Designing a minibinder against FlgN

An exposed phenylalanine, flanked by aliphatic side chains and acidic residues, marked the helical site on the flagellar protein FlgN from the FCB group. The starting design faced it with two helices joined by an aspartate-rich loop. All structures and binding outcomes here were computed, not measured.

Target: MEYSQVVELEEKLLELLRQEYSFYQSLYLLFDKQRDNLRFERDQKLIDLYNEIEKAERRIAESEDKIARLRSENRKVFNLAATSPEVKKLVTSIATLLKKNLALIKENEDFAKNKRNRIEEELEQVRRMYDHMACNKADNGARVFDGRS

Starting binder: MNKQLYKTLQRMLNKLKFLLELLGYDDDDDDDDDDDDDDDDDDAKKYIEEIIKDFKPIIPKLKKFEQ

Here is the predicted structure of the unmutated complex.
Amino acid sequence: MEYSQVVELEEKLLELLRQEYSFYQSLYLLFDKQRDNLRFERDQKLIDLYNEIEKAERRIAESEDKIARLRSENRKVFNLAATSPEVKKLVTSIATLLKKNLALIKENEDFAKNKRNRIEEELEQVRRMYDHMACNKADNGARVFDGRS
Amino acid sequence: MNKQLYKTLQRMLNKLKFLLELLGYDDDDDDDDDDDDDDDDDDAKKYIEEIIKDFKPIIPKLKKFEQ
């Protein structure tokens, strides 16, 4: 086993993992902005954030492909490089960042879901009002004609 | 947005599984309950497994809301 091959591959792996950490950090900031824009009902900014999140996802996918190629080219050396304490530290840091991303995504989804549910309840109450008014209109025996505008 | 969110969560879950693979390199045997391991890796492995536990229930719920 060539020690220099392990060290070289470790450096490449660390570089790619640091890059992924940075992309997930960017993703976290985008979800943080999404939270604010959901809270303040800034629909155009939410559309812009959708596009920015797609861009971040593509960069992450590219990094994942590079790591996968690195592993497939030299699996034994890759596995040894991954035992490095620096790689393990970075693995834990990325996992923590993913946990933070999950928590923020949950918060945003719960907020959006609760807002949708409230709107749907308001619409249902309006529908029940119209159904009750339509029943009362039939009892009066005449259509109440109201021009819409 | 739900579709993008579902894809993002799936990618993050796959990343966590990959990070576990980096920490545990034996995929020969399912009987990994060896008590003669004295590595710190058990703590990191358990930490990531707990995070994965948090991810898995959320993904199916988001798929249901895509309708």
């Amino acid at each position: 086993m060539e020690y220099s091959q392990v060290v070289e591959l470790e450096e490449k792996l660390l570089e790619l993992l640091r890059q992924e950490y940075s992309f997930y950090q960017s993703l976290y900031l985008l979800f943080d902005k999404q939270r604010d824009n959901l809270r303040f009902e800034r629909d155009q900014k939410l559309i812009d954030l959708y596009n920015e999140i797609e861009k971040a996802e593509r960069r992450i996918a590219e990094s994942e492909d590079k790591i996968a190629r690195l592993r497939s080219e030299n699996r034994k050396v890759f596995n040894l490089a991954a035992t490095s304490p620096e790689v393990k530290k970075l693995v834990t840091s990325i996992a923590t960042l993913l946990k933070k991303n999950l928590a923020l995504i949950k918060e945003n989804e719960d907020f959006a879901k609760n807002k949708r549910n409230r709107i749907e309840e308001e619409l249902e109450q309006v529908r029940r009002m119209y159904d009750h008014m339509a029943c009362n209109k039939a009892d009066n025996g005449a259509r109440v004609f109201d021009g819409r505008s | 947005m739900n579709k993008q969110l579902y894809k993002t969560l799936q990618r993050m879950l796959n990343k966590l599984k990959f990070l576990l693979e980096l920490l545990g390199y034996d995929d020969d045997d399912d009987d990994d309950d060896d008590d003669d391991d004295d590595d710190d890796d058990d703590d990191a492995k358990k930490y990531i497994e707990e995070i994965i536990k948090d991810f898995k229930p959320i993904i199916p719920k988001l798929k249901k809301f895509e309708q």

Each mutant was compared with the parent sequence, meaning the best design so far. Mutated residues belong to the binder, and the partners they touch belong to the target.

Mutant 1. M12Y, F55W and L62E replaced a methionine lying against Tyr24, Leu98, Asn101 and Ile105, a phenylalanine against Leu98 and Leu102, and a leucine against Glu109. The prediction was essentially unchanged, so the parent stayed. In a shifted pose, Tyr12 reached Phe31 and hydrogen-bonded to Glu57, Trp55 met Ala103 and Lys106, and Glu62 lost contact. Gains and losses may have cancelled.

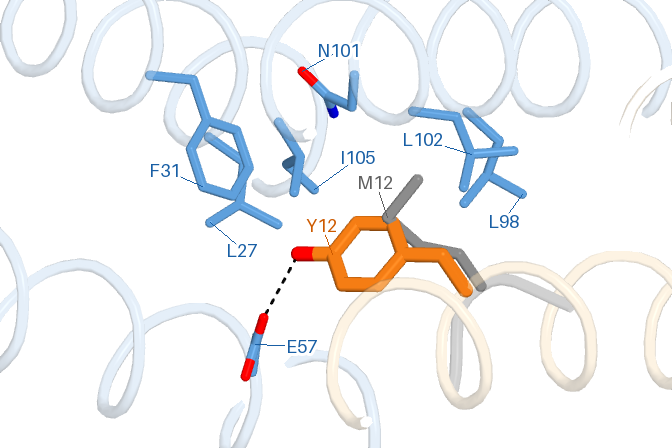
M12Y with the target's Phe31, Glu57, Leu98 and Ile105, showing the old side chain in gray, the new in orange and target residues in blue. Dashes in these pictures mark polar contacts in a single prediction; the discussion ignores those that don't recur across predictions.

Mutant 2. K7Q, R11Y and E21D altered a lysine grazing Glu57, an arginine salt-bridged to Glu57 and Glu64, and a glutamate paired with Arg71. The mutant came out behind in the prediction. Gln7 was unengaged, while Tyr11 and Asp21 kept hydrogen bonds involving backbone atoms. Losing the charge pairs was a plausible cost.

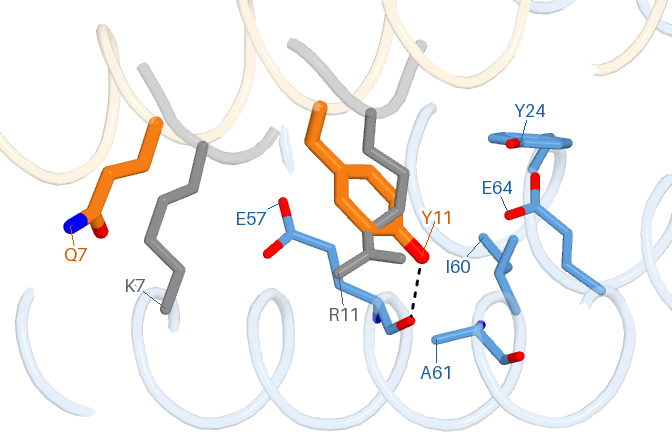
R11Y and K7Q near the target's Glu57, Ile60 and Glu64.

Mutant 3. M12A shortened the methionine beside Tyr24 and Leu98, and F65I replaced a ring resting on Lys113. By the model, binding became less likely. Ala12 touched only Leu102, and Ile65 had no lasting partner, but neither loss could be blamed alone.

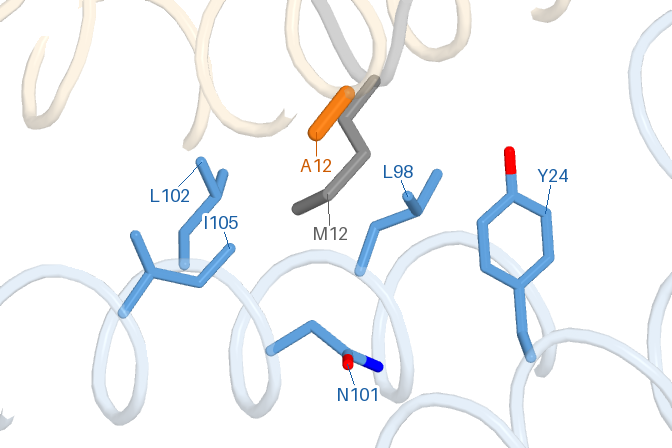
M12A among the target's Tyr24, Leu98, Leu102 and Ile105.

Mutant 4. L22E changed a leucine nestled against Phe78 and Val91, while Y25F and D27G changed loop residues skimming Thr83 and Arg75. Predicted binding was far weaker. Glu22 turned to a salt bridge with Arg71, Phe25 met Val91, and Gly27 made no stable contact. The new charge pair probably could not replace the leucine's nonpolar packing.

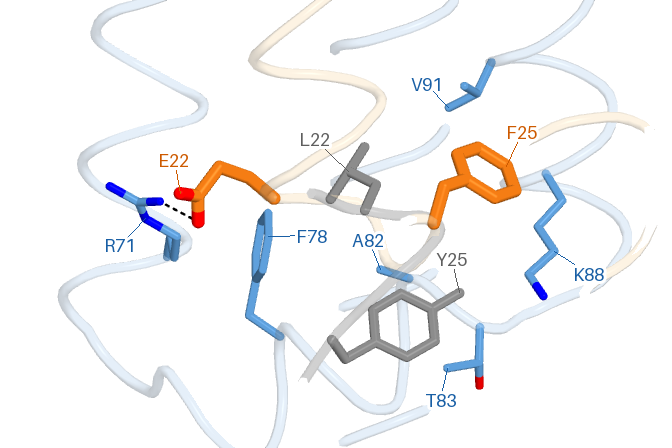
L22E and Y25F near the target's Arg71, Phe78 and Val91.

Mutant 5. Q4E charged a glutamine that hydrogen-bonded to Glu54 and the Tyr50 backbone, and F65L replaced the ring on Lys113. This pair fell behind the parent in the prediction. Glu4 still hydrogen-bonded to Tyr50 but sat close to Glu54, suggesting repulsion, and Leu65 only brushed Lys113.

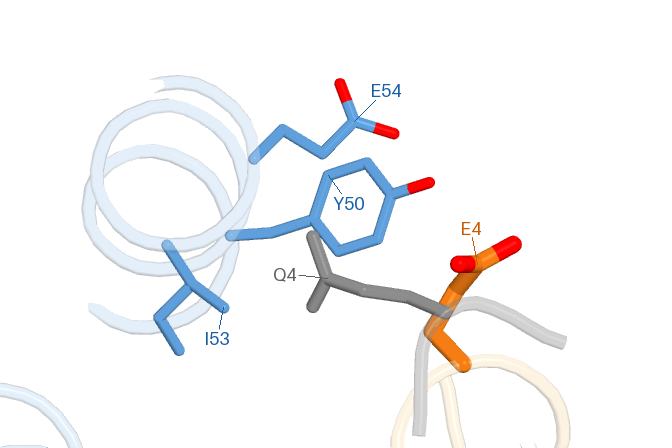
Q4E beside the target's Tyr50, Ile53 and Glu54.

Mutant 6. L5N, L19E and F55Y changed a leucine against Phe31, Ile105 and Glu109, another against Val91, Ile94 and Ala95, and the ring on Leu98 and Leu102. The mutant was less likely to bind, by the model. Asn5 hydrogen-bonded to Gln34 and Glu109 but left Phe31, and Tyr55 touched Leu102 and Ala103. Glu19 remained against Val91 and Ile94, where shielding a charge from water was probably costly.

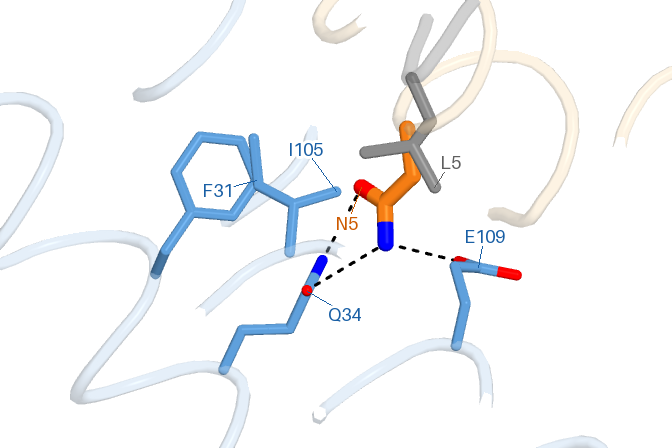
L5N with the target's Phe31, Gln34, Ile105 and Glu109.

Mutant 7. M12S removed the methionine's reach to Tyr24 and Leu98, and A44G trimmed an alanine at the edge of Thr92. The model predicted weaker binding. Ser12 touched Leu102 alone, and Gly44 had no steady partner. Glycine tends to destabilize helices, which may have contributed.

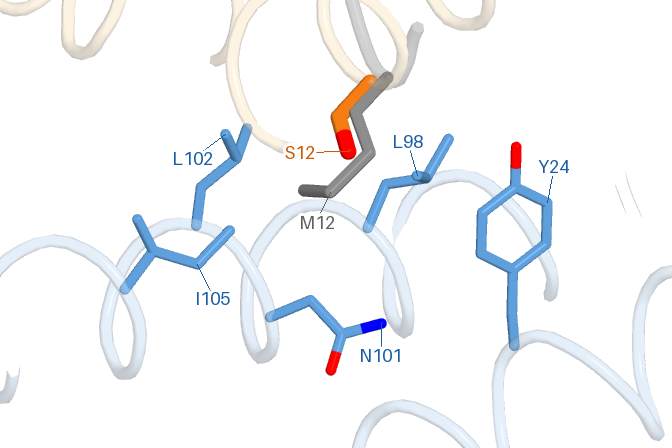
M12S near the target's Tyr24, Leu98 and Leu102.

Mutant 8. D27R reversed a loop charge that grazed Arg75, and D41E lengthened an aspartate paired with Lys88. The mutant came out level in the prediction, and the parent was retained. Arg27 found no partner and Glu41 kept the salt bridge, so either acid seemed to serve there.

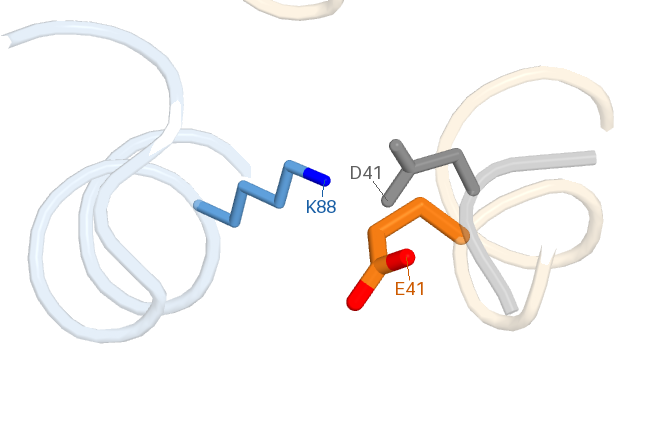
D41E opposite the target's Lys88.

Mutant 9. L9I changed a leucine touching Ile105, and F65Y added a hydroxyl to the ring on Lys113. Predicted binding hardly moved, and neither mutation was kept. Ile9 added contact with Leu102 while Tyr65 lost its hold, perhaps an even trade.

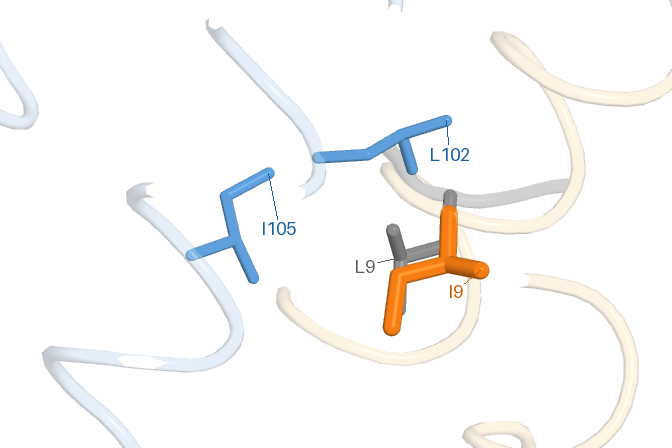
L9I beside the target's Leu102 and Ile105.

Mutant 10. M12S shortened the methionine near Tyr24 and Leu98, D41S removed the acid paired with Lys88, and K53E changed a residue without target contacts. The combination came out behind in the prediction. Ser12 again met Leu102, Glu53 stayed unengaged, and Ser41 scarcely reached Lys88. The missing salt bridge was one possible cause.

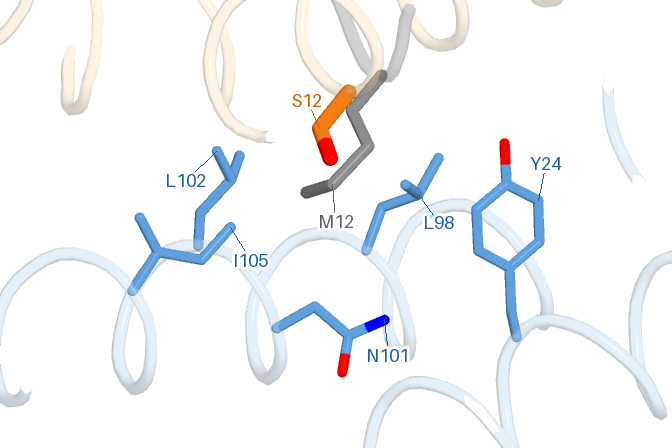
M12S with the target's Leu98, Asn101, Leu102 and Ile105.

Mutant 11. N2A changed a residue with no partner, I51Y an isoleucine against Ala95 and Lys99, and I58V another against Leu102 and Lys106. By the model, this mutant was much less likely to bind. Tyr51 kept only Lys99, Ala2 and Val58 made no steady contact, and the binder's Tyr47 lost Thr92 and Thr96. Extra bulk at one position and too little at another may have unseated the second helix.

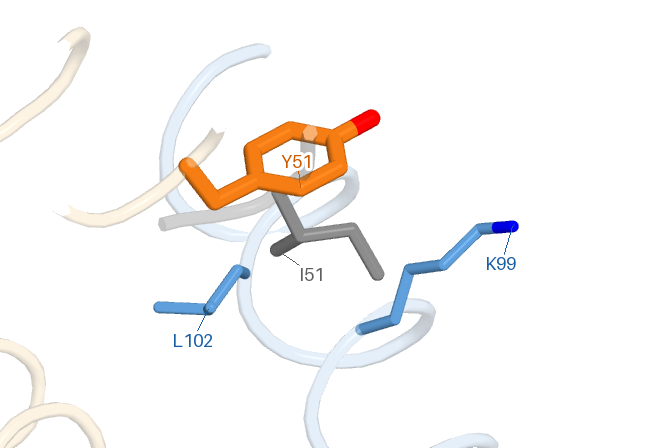
I51Y near the target's Lys99 and Leu102, with the old binder laid onto the new pose.

Mutant 12. L5Y and L23W enlarged leucines lying on Phe31 and Ile105 and on Lys88 and Val91, respectively, while F55A removed the ring on Leu98 and Leu102. The prediction put the mutant far behind. Tyr5 added a hydrogen bond to Gln34, Trp23 added one to the Ala82 backbone, and Ala55 kept only Leu102. Lost packing at position 55 may have outweighed both, though tryptophan crowding was also possible.

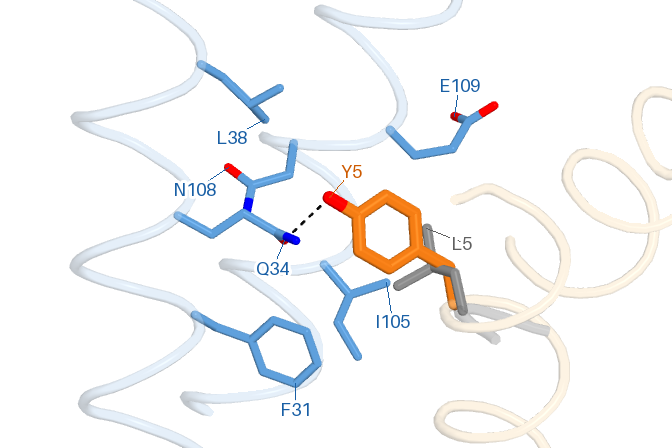
L5Y among the target's Phe31, Gln34, Ile105 and Asn108.

Mutant 13. L19F enlarged the leucine against Val91, Ile94 and Ala95, and I51V shortened the isoleucine against Ala95 and Lys99. The mutant was about as likely to bind as the parent, by the model, and was set aside. Both positions gave up Ala95, but Phe19 reached the target's Leu17 and Val51 held Lys99. Nonpolar replacements appeared tolerable here.

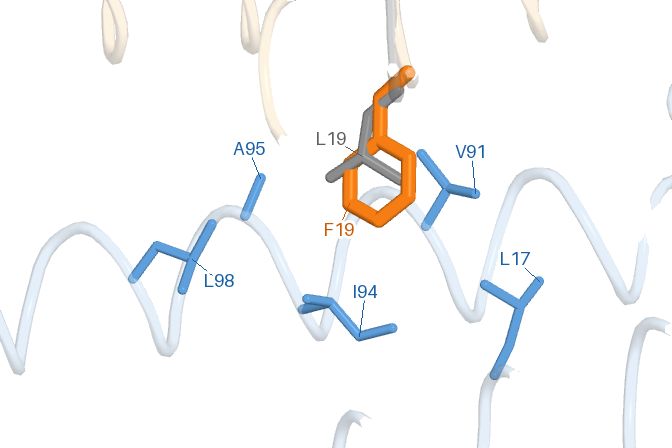
L19F with the target's Leu17, Val91 and Ile94.

Mutant 14. M12S shortened the methionine near Tyr24 and Leu98, Y25I replaced the loop tyrosine skimming Thr83, and I58L changed the isoleucine against Leu102 and Lys106. The mutant was predicted to bind more tightly and became the parent sequence. Ser12 touched Leu102, Ile25 settled against Asn79, and Leu58 kept Lys106. The binder's Arg11 also hydrogen-bonded to the target's Tyr24. These contacts did not clearly explain the gain. Since M12S had appeared in two mutants predicted to be weaker, its companion mutations apparently mattered.

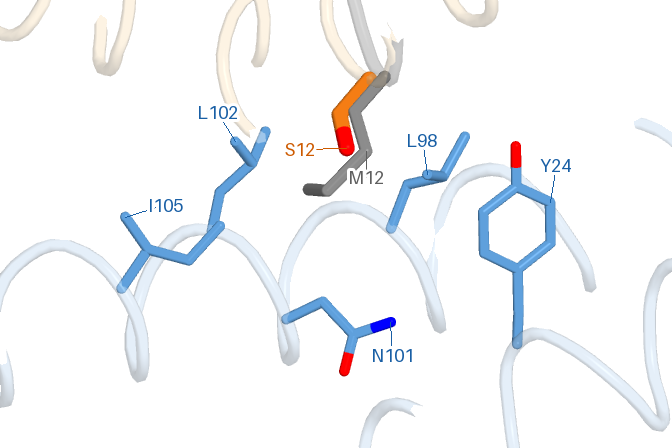
M12S beside the target's Tyr24, Leu102 and Ile105.

Mutant 15. In the new parent, L5W enlarged the leucine against Phe31, Ile105 and Glu109, and L9A shortened one that only grazed Leu102 and Ile105. This pair came out ahead in the prediction, and both were carried forward. Trp5 left Phe31 but hydrogen-bonded to Gln34 and spread across Ile105, Asn108, Glu109 and Ala112, while Ala9 stayed marginal. The indole offered a broad face and a hydrogen-bond donor, and alanine may have made room for it, though neither was tested alone.

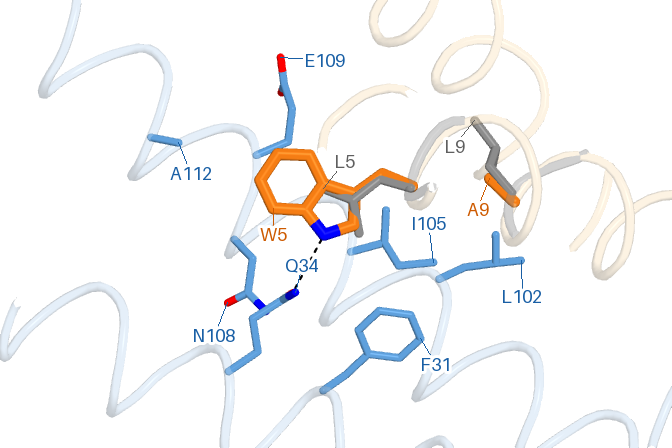
L5W and L9A with the target's Gln34, Ile105, Asn108 and Ala112.

Mutant 16. K15F replaced a lysine that paired with Glu20 and lay along Tyr24 and Leu98. F65I replaced a ring now spanning Glu109, Ala112, Lys113 and Arg116. The prediction showed no clear change, so the parent stood. Phe15 rested on Glu20, Tyr24 and Glu64, while Ile65 retained only Glu109. Aromatic packing may have offset the losses.

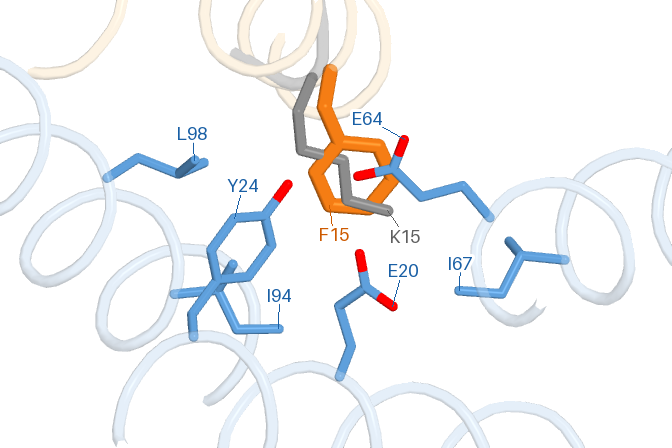
K15F near the target's Glu20, Tyr24 and Glu64.

Mutant 17. T8I joined K15F and F65I, replacing a threonine that hydrogen-bonded to Glu57 and touched Phe31 and Ile105. Predicted binding again matched the parent's, and none of these mutations was kept. Ile8 traded the hydrogen bond for contact with Leu27, Phe15 reached Ile67, Ile94 and Leu98, and Ile65 held only Glu109. Nonpolar contacts seemed to substitute for polar ones without net gain.

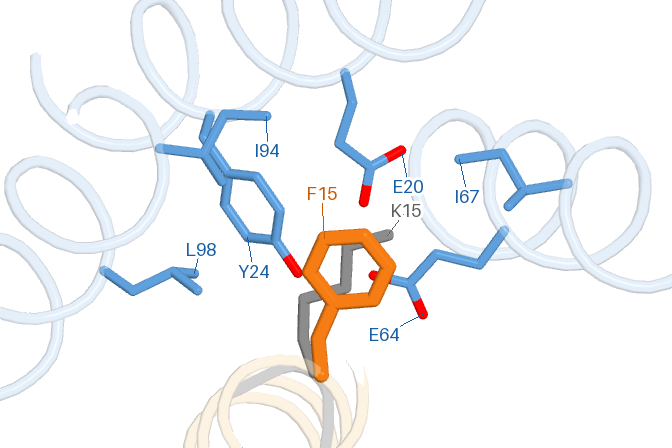
K15F among the target's Glu20, Ile67, Ile94 and Leu98.

The best design overall was mutant 15, which carried L5W, L9A, M12S, Y25I and I58L. It came out ahead of the start in the prediction, with a confidently modelled interface.

Final binder: MNKQWYKTAQRSLNKLKFLLELLGIDDDDDDDDDDDDDDDDDDAKKYIEEIIKDFKPLIPKLKKFEQ

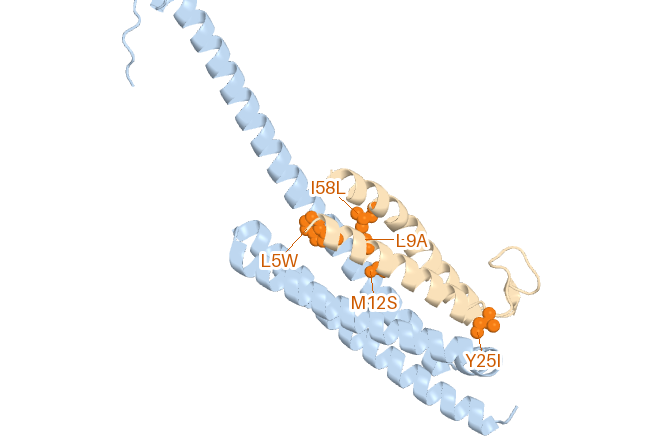
The final complex, with the target in pale blue, the binder in pale orange and side chains that differ from the start as orange spheres.

Because mutations always came in groups, preferences at single positions remained inferences. On the binder's first helix, the predictions favored tryptophan at 5, facing the target's Gln34 and Ile105, together with alanine at 9. They also favored nonpolar side chains at 19 and 22 against the patch formed by Phe78, Val91 and Ile94. Serine sufficed at 12 alongside Ile25 and Leu58. On the second helix, they favored an aliphatic residue at 51, an aromatic at 55 and leucine at 58, covering the target from Ala95 to Lys106.

Around this core, the predictions favored neutral glutamine at 4 beside the target's Glu54, and acids at 21 and 41 opposite Arg71 and Lys88. Positions 8, 15 and 65 tolerated some substitution. The changes to avoid, by the model, were acids at 4, 19 or 22, tyrosine at 51 combined with valine at 58, and loss of the ring at 55.